Substitutions in a nanobody directed at a bacterial acyl carrier protein

The target was a bacterial acyl carrier protein, a small, acidic protein that holds growing chains during fatty acid synthesis. The site was a mostly helical face where carboxylates surround a hydrophobic patch. All structures and all changes in binding described here came from computation, not measurement.

Target sequence: MVLEKIKKIVVEQLGVEEEEVSMESSFIDDLGADSLDIVELIMALEEEFDIEIPDDEAEKISTVNDVVEYVKNNS

Starting nanobody: QVQLVESGGGVVQTGDSLMLSCTVSGHTSDVYAVGWFRQTPRKQREFVAAIRWSTGKTIYGNSVKGRFTVSRDNAKNMVYLRMNSLKPEDTAVYFCAVADEFRGRYSREENYDYWGQGTQVTVSS

Predicted starting complex, target first:
Amino acid sequence: MVLEKIKKIVVEQLGVEEEEVSMESSFIDDLGADSLDIVELIMALEEEFDIEIPDDEAEKISTVNDVVEYVKNNS
Amino acid sequence: QVQLVESGGGVVQTGDSLMLSCTVSGHTSDVYAVGWFRQTPRKQREFVAAIRWSTGKTIYGNSVKGRFTVSRDNAKNMVYLRMNSLKPEDTAVYFCAVADEFRGRYSREENYDYWGQGTQVTVSS
């Protein structure tokens, strides 16, 4: 399932617990990511789903739900 | 096996520019990504920048973003680090490194399999 894969990547990339990750979770505000963490997370998502996330779309991503919607709309 | 040689280091003044080169040789078809790290005597290695070999996609450490540019020339098996607006804080030994597969984080030194010997950059005030 797309959500389960995304959660796994977020847990792995940000070093958080799965229980901390919800659709409303903000990567920066709730999960402790800095700007480098976000860039690396996006690149990991691109690799996992074999997609490209242009910089202007990446700027719009701030929550787990934003990633889920992007992947669903572009896969 | 992959072998790496850095070059282009030297002594420069605050505000100067410098370009480092990394020559990649051996089994270059195995190269997934090339990263640049730097080391000062008092600190752990710090991630500087990386480039994905096949796509040219780049990533930069927070302390160098906007000042440094990494680029590649696949035909020559070269990676370059253009360093602009240099500061005394940029003084370090700079290493290039190769990852032979994706391991999640480009900024983690443990994800890189092959390392160069390093080249010294010294920025005077």
């Amino acid at each position: 399932m797309v959500l389960e894969k995304i959660k796994k990547i977020v847990v792995e990339q940000l070093g958080v617990e799965e229980e901390e990750v919800s659709m409303e979770s903000s990567f920066i505000d709730d999960l402790g990511a800095d700007s480098l963490d976000i860039v690396e997370l996006i690149m990991a998502l691109e690799e996992e789903f074999d997609i490209e996330i242009p910089d202007d779309e990446a700027e719009k991503i701030s929550t787990v739900n934003d990633v889920v919607e992007y992947v669903k709309n572009n896969s | 096996q992959v072998q790496l040689v850095e070059s282009g280091g030297g002594v420069v003044q605050t505000g100067d520019s410098l370009m480092l080169s990394c020559t990649v040789s051996g089994h270059t078809s195995d190269v997934y990504a090339v990263g640049w790290f730097r080391q000062t005597p008092r600190k752990q290695r710090e991630f500087v920048a990386a480039i994905r070999w096949s796509t040219g996609k780049t990533i930069y450490g927070n302390s160098v973003k906007g000042r440094f540019t990494v680029s590649r020339d696949n035909a020559k098996n070269m990676v370059y680090l253009r360093m602009n607006s240099l500061k005394p804080e940029d003084t370090a030994v700079y290493f290039c490194a190769v990852a032979d597969e994706f391991r999640g984080r480009y900024s983690r030194e443990e994800n890189y399999d092959y390392w160069g010997q390093g080249t010294q950059v010294t920025v005077s005030s």

Numbering runs sequentially along each chain, not by an antibody scheme. In the starting model, the nanobody's CDR3 reached target Q13, D37, E40, M43, A44 and E47, while CDR2 covered the hydrophobic patch and paired with target E46. CDR1 touched target E47, and the framework met target S35 and L36. Each trial altered the parent, meaning the best design up to that point, and all substitutions were in the nanobody.

1. F102->R + R105->N underperformed the parent in silico. In CDR3, F102 had lain against target A44 and E47, while R105 had formed salt bridges with target D37 and E40 and a hydrogen bond to the Q13 backbone. The variant could not be placed reliably. Asparagine is short and neutral, so it probably could not replace those bridges, though losing the ring at 102 may also have mattered.

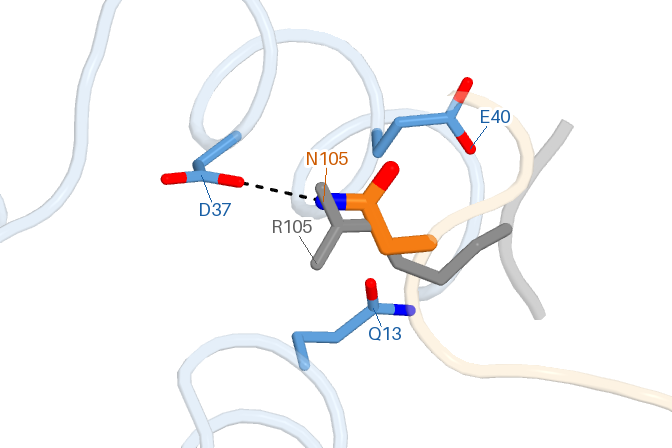
R105->N near target Q13, D37 and E40, with the old side chain in gray, the new one in orange and target residues in blue. Each close-up shows one of several predicted models, with close polar atoms joined by dashes; the discussion ignores those that don't recur across predictions.

2. A99->G + F102->Y outperformed the parent by a wide margin in silico. CDR3 position 99 made no lasting target contact in either form, and Y102 rested against target A44 and E47 as phenylalanine had. The gains lay elsewhere: nanobody R52 formed a salt bridge with target E46, K57 hydrogen-bonded to the target's I53 backbone, and Y106 settled against target E40. A more flexible loop or a more polar ring may have improved the seating, but the effects could not be separated. Both substitutions were carried forward.

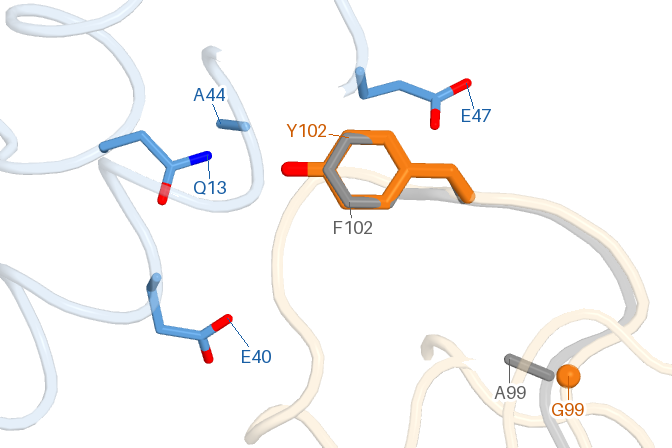
F102->Y and A99->G, with target Q13, E40, A44 and E47.

3. With V31->I + D100->L, the design outperformed its parent in silico. Neither CDR1 position 31 nor CDR3 position 100 held a steady target contact before or after, although neighboring nanobody Y32 now leaned against target E47. Removing a negative charge may have eased the approach to an acidic surface, but the contacts explained little. This variant became the parent.

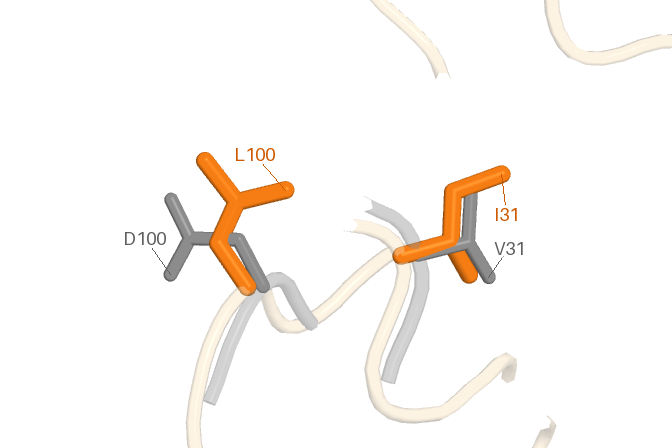
V31->I and D100->L, with no target residue near enough to draw.

4. Y102->G + S107->H underperformed badly in silico. Glycine removed the ring that had covered target A44 and E47. Histidine replaced a small CDR3 serine that had hydrogen-bonded to target E40, with its backbone also taking part. No dependable binding geometry emerged, and either change could have been responsible.

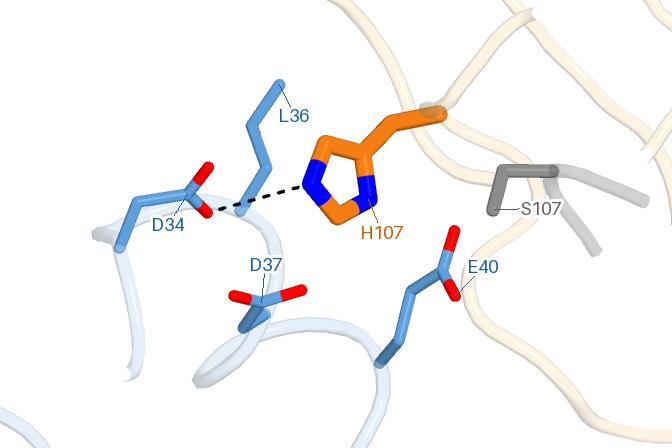
S107->H beside target D34, L36, D37 and E40.

5. R52->S + R105->Y fell far short of the parent in silico. R52, in CDR2, had bridged target E46 and E47, lain along M43 and hydrogen-bonded to its backbone. Serine kept no steady contact. Y105 hydrogen-bonded to the target backbone at E12 and Q13 but lost the salt bridges with D37 and E40. Stripping positive charge from both ends of this acidic site was the likely cost.

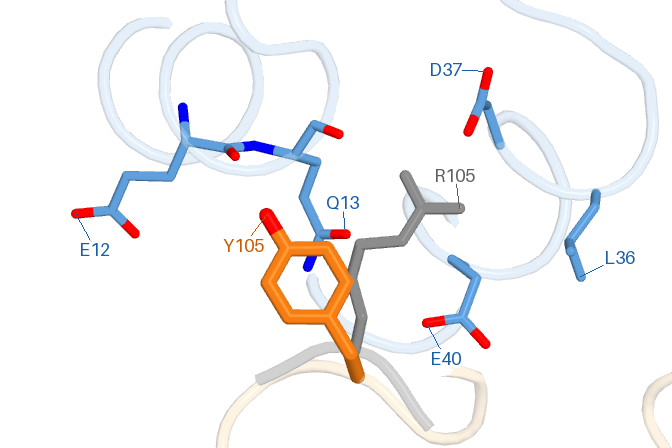
R105->Y among target E12, Q13, L36, D37 and E40.

6. For T58->R + S107->K, the result was severe underperformance in silico. T58, in CDR2, had only grazed target V39, whereas S107 had hydrogen-bonded to target E40. The variant's position on the target was uncertain. Added positive charge was therefore not enough, perhaps because these long side chains did not fit.

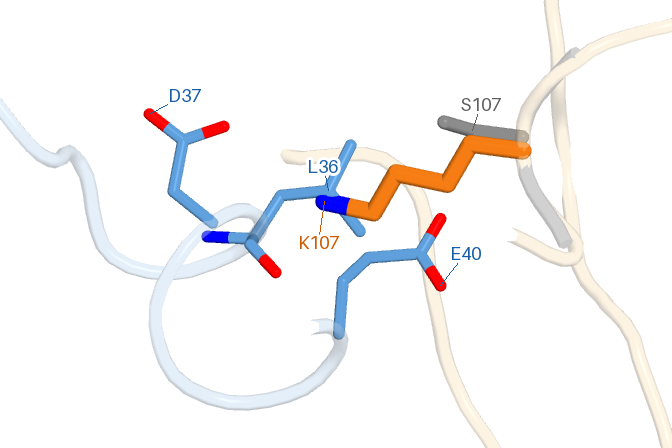
S107->K, with the variant overlaid on the parent's pose, near target L36, D37 and E40.

7. T55->R + R105->Y also underperformed greatly in silico. CDR2 position 55 went from brushing target E52 to hydrogen-bonding with the target's I51 backbone. Y105 lay against target Q13 and E40 and bonded to the E12 and Q13 backbone, again without salt bridges. Nanobody R52 also lost its hydrogen bond to target M43. Tyrosine at 105 had now fared poorly with different partners, suggesting that neutral contacts could not substitute for charge there.

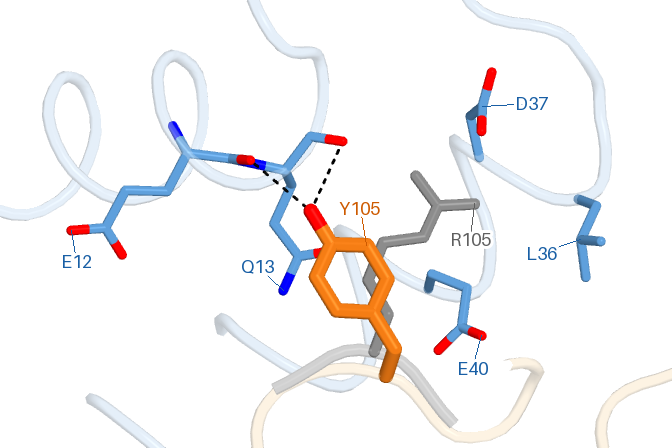
R105->Y, from the variant also carrying T55->R, with target E12, Q13, L36, D37 and E40.

8. The parent far outperformed Y32->D + S107->N in silico. Y32, in CDR1, had rested against target E47 and hydrogen-bonded to it, so aspartate there would be expected to meet repulsion. Asparagine, although polar, is bulkier than the serine that had met target E40. No trustworthy complex was obtained to test either explanation.

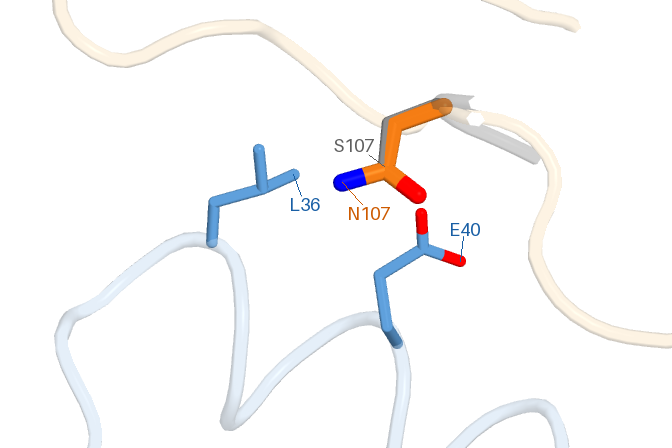
S107->N, with the variant superposed on the parent's pose, beside target L36 and E40.

9. R52->K + Y102->S underperformed markedly in silico, and its placement was unreliable. Lysine kept the charge but lacked arginine's broad guanidinium group, which had engaged target E46, E47 and the M43 backbone. Serine meanwhile removed the ring beside target A44 and E47, so lysine could not be judged alone.

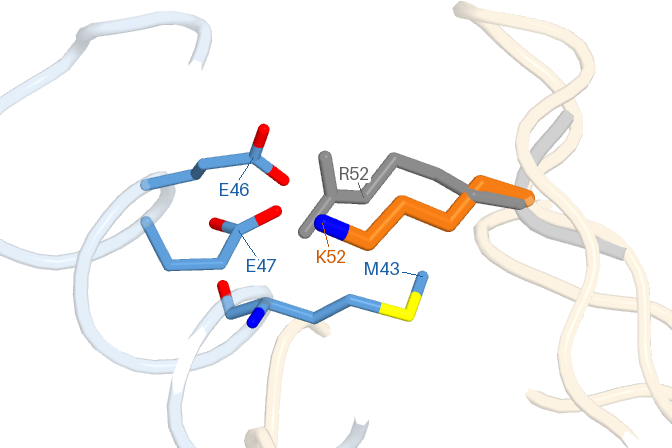
R52->K, with the variant laid over the parent's pose, near target M43, E46 and E47.

10. Y32->F + S107->G left the design well behind its parent in silico. Each substitution deleted a hydroxyl from a residue that had hydrogen-bonded to a target glutamate, E47 for Y32 and E40 for S107. Glycine may also have loosened CDR3. The model gave no clear arrangement, but the result suggested that at least one of these residues mattered.

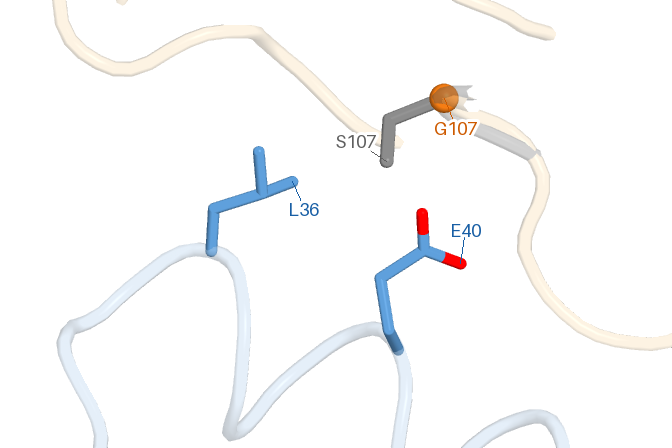
S107->G, with the variant aligned to the parent's pose, beside target L36 and E40.

11. I59->L + Y102->F, though conservative, underperformed heavily in silico. I59, in CDR2, had nestled against target L36, V39, E40 and M43, and leucine no longer reached M43. F102 still covered target A44 and E47, but nanobody R52 lost its hold on target M43 and E46. That E46 bridge had appeared when tyrosine arrived in trial 2, hinting at an indirect role for the hydroxyl, although the changed branching at 59 could also have been the cause.

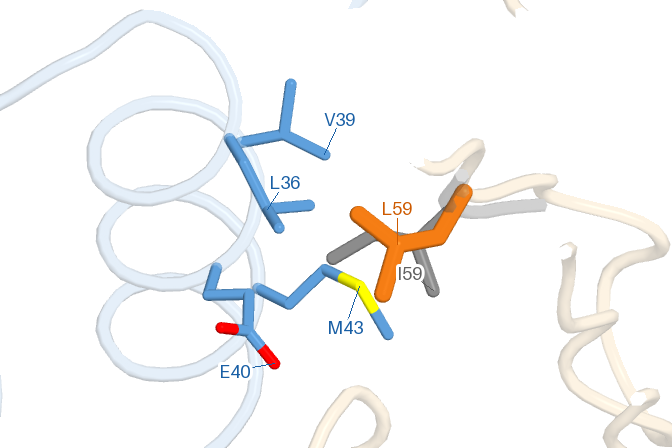
I59->L against target L36, V39, E40 and M43.

12. A large underperformance in silico followed K57->R + Y102->I. K57, in CDR2, had lain along target M43 and E46, forming a salt bridge with E46 and a hydrogen bond to the I53 backbone. Arginine's wider tip may have suited that spot poorly, and isoleucine lacked the flat ring that had faced target A44 and E47. Without a credible pose, neither idea could be checked.

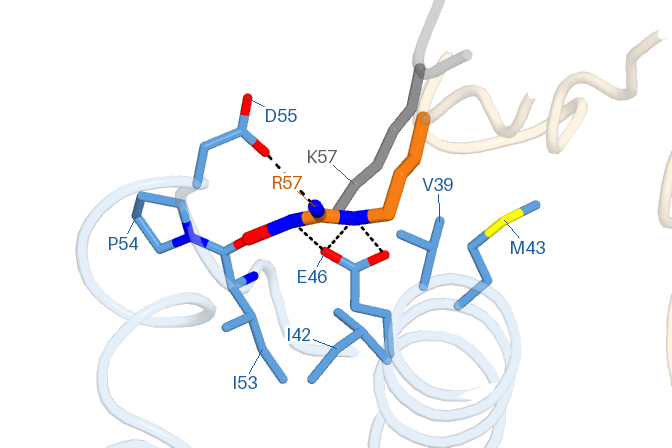
K57->R among target V39, I42, M43, E46, I53, P54 and D55.

13. I59->M + R105->M underperformed in silico, though less sharply. M59 touched target L36 and M43 but lost V39 and E40. M105 stayed against target Q13 and E40 without arginine's salt bridges or hydrogen bond, and framework N62 lost its bond to the target's L36 backbone. Methionine seemed to preserve only part of each residue's role.

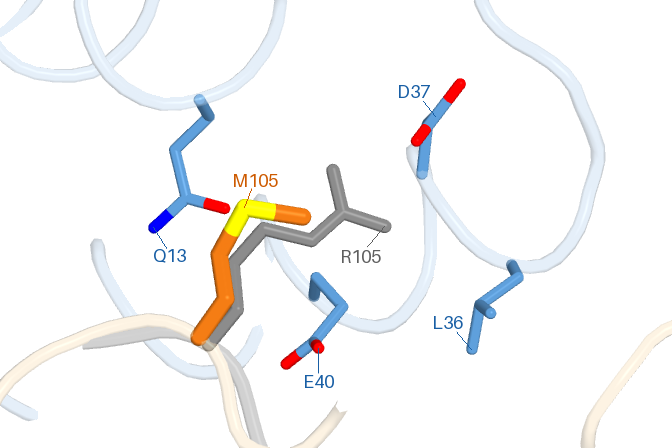
R105->M near target Q13, L36, D37 and E40.

14. Y102->G + Y106->W was far outperformed by the parent in silico. Y106, in CDR3, had rested against target E40 and M43 while its backbone hydrogen-bonded to E40. Tryptophan might have crowded that spot, but glycine at 102 had already featured in a poor result. The variant could not be positioned with confidence, leaving tryptophan's effect unclear.

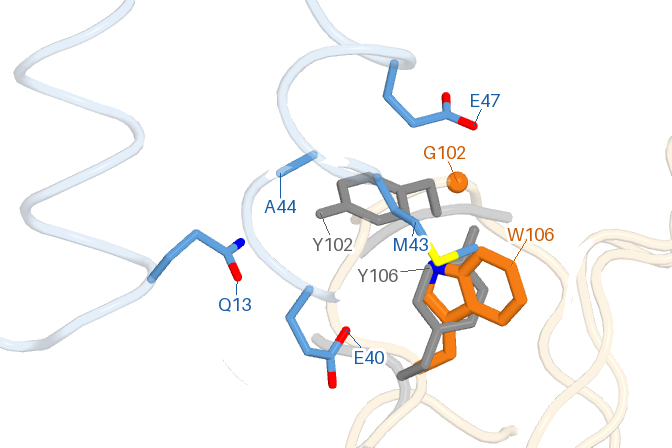
Y106->W and Y102->G, with the variant overlaid on the parent's pose, near target Q13, E40, M43, A44 and E47.

15. Y106->V + S107->R underperformed substantially in silico. Both positions kept their backbone hydrogen bonds to target E40, and R107 added salt bridges with D37 and E40 and contact with L36. However, V106 no longer lay against target E40, and the serine's hydrogen bond was gone. Nanobody Y32 lost its hydrogen bond to target E47 and shifted against M43, while R52 and K57 lost contacts with M43. The new bridges apparently did not offset this wider disturbance.

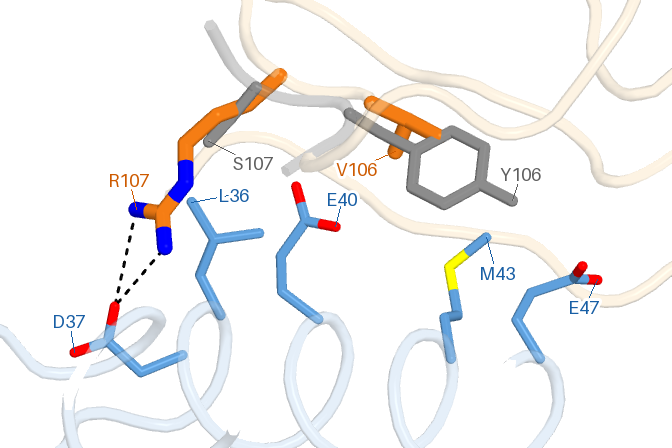
S107->R and Y106->V, with target L36, D37, E40, M43 and E47.

16. K57->R + I59->N trailed the parent by a large margin in silico. The nanobody adopted a different pose. R57 left target E46 for a salt bridge with D37 and hydrogen bonds to the L14 and G32 backbone, while N59 bonded to the target's E12 backbone. A polar residue at 59 plausibly gave up the grip on the hydrophobic patch, though arginine may have contributed to the move.

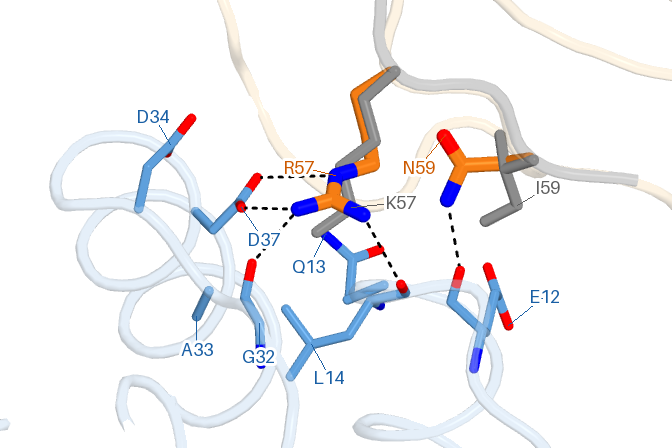
K57->R and I59->N, with the parent laid onto the variant's pose, near target E12, Q13, L14, G32, A33, D34 and D37.

The best design was the one from trial 3, carrying V31->I + A99->G + D100->L + F102->Y. It far outperformed the starting nanobody in silico, and its predicted interface was of moderate confidence.

Final nanobody: QVQLVESGGGVVQTGDSLMLSCTVSGHTSDIYAVGWFRQTPRKQREFVAAIRWSTGKTIYGNSVKGRFTVSRDNAKNMVYLRMNSLKPEDTAVYFCAVGLEYRGRYSREENYDYWGQGTQVTVSS

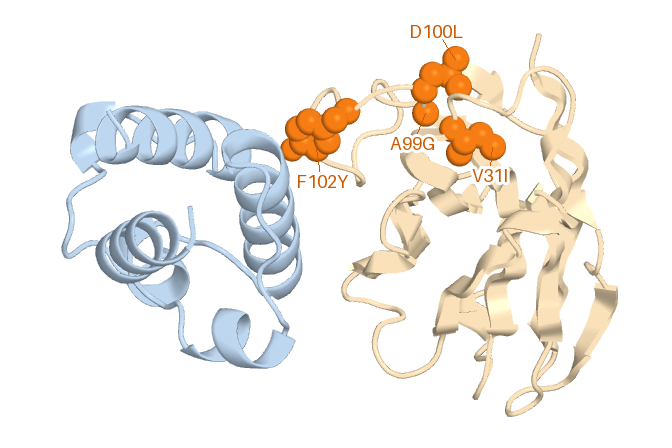
The final complex, with the target in pale blue, the nanobody in pale orange and side chains that differ from the start as orange spheres.

Because substitutions came in pairs, the lessons for individual positions remained inferences. The predictions favored positive charge placed precisely against the target's carboxylates: nanobody R105 at D37 and E40, R52 at E46 and E47, and K57 at E46. They favored isoleucine at 59 over the target's L36, V39 and M43, with framework F47 and N62 supporting that edge. Tyrosines were preferred at 32 and 102 beside target E47 and at 106 against E40 and M43, along with a small hydroxyl-bearing serine at 107 facing E40. The modelled gains came from keeping this network while making a subtle ring change and altering loop positions outside direct contact. Changes to avoid, on this evidence, were neutralizing the interface arginines, removing the aromatic rings, replacing S107, reshaping position 59, and adding positive residues simply because the target was acidic.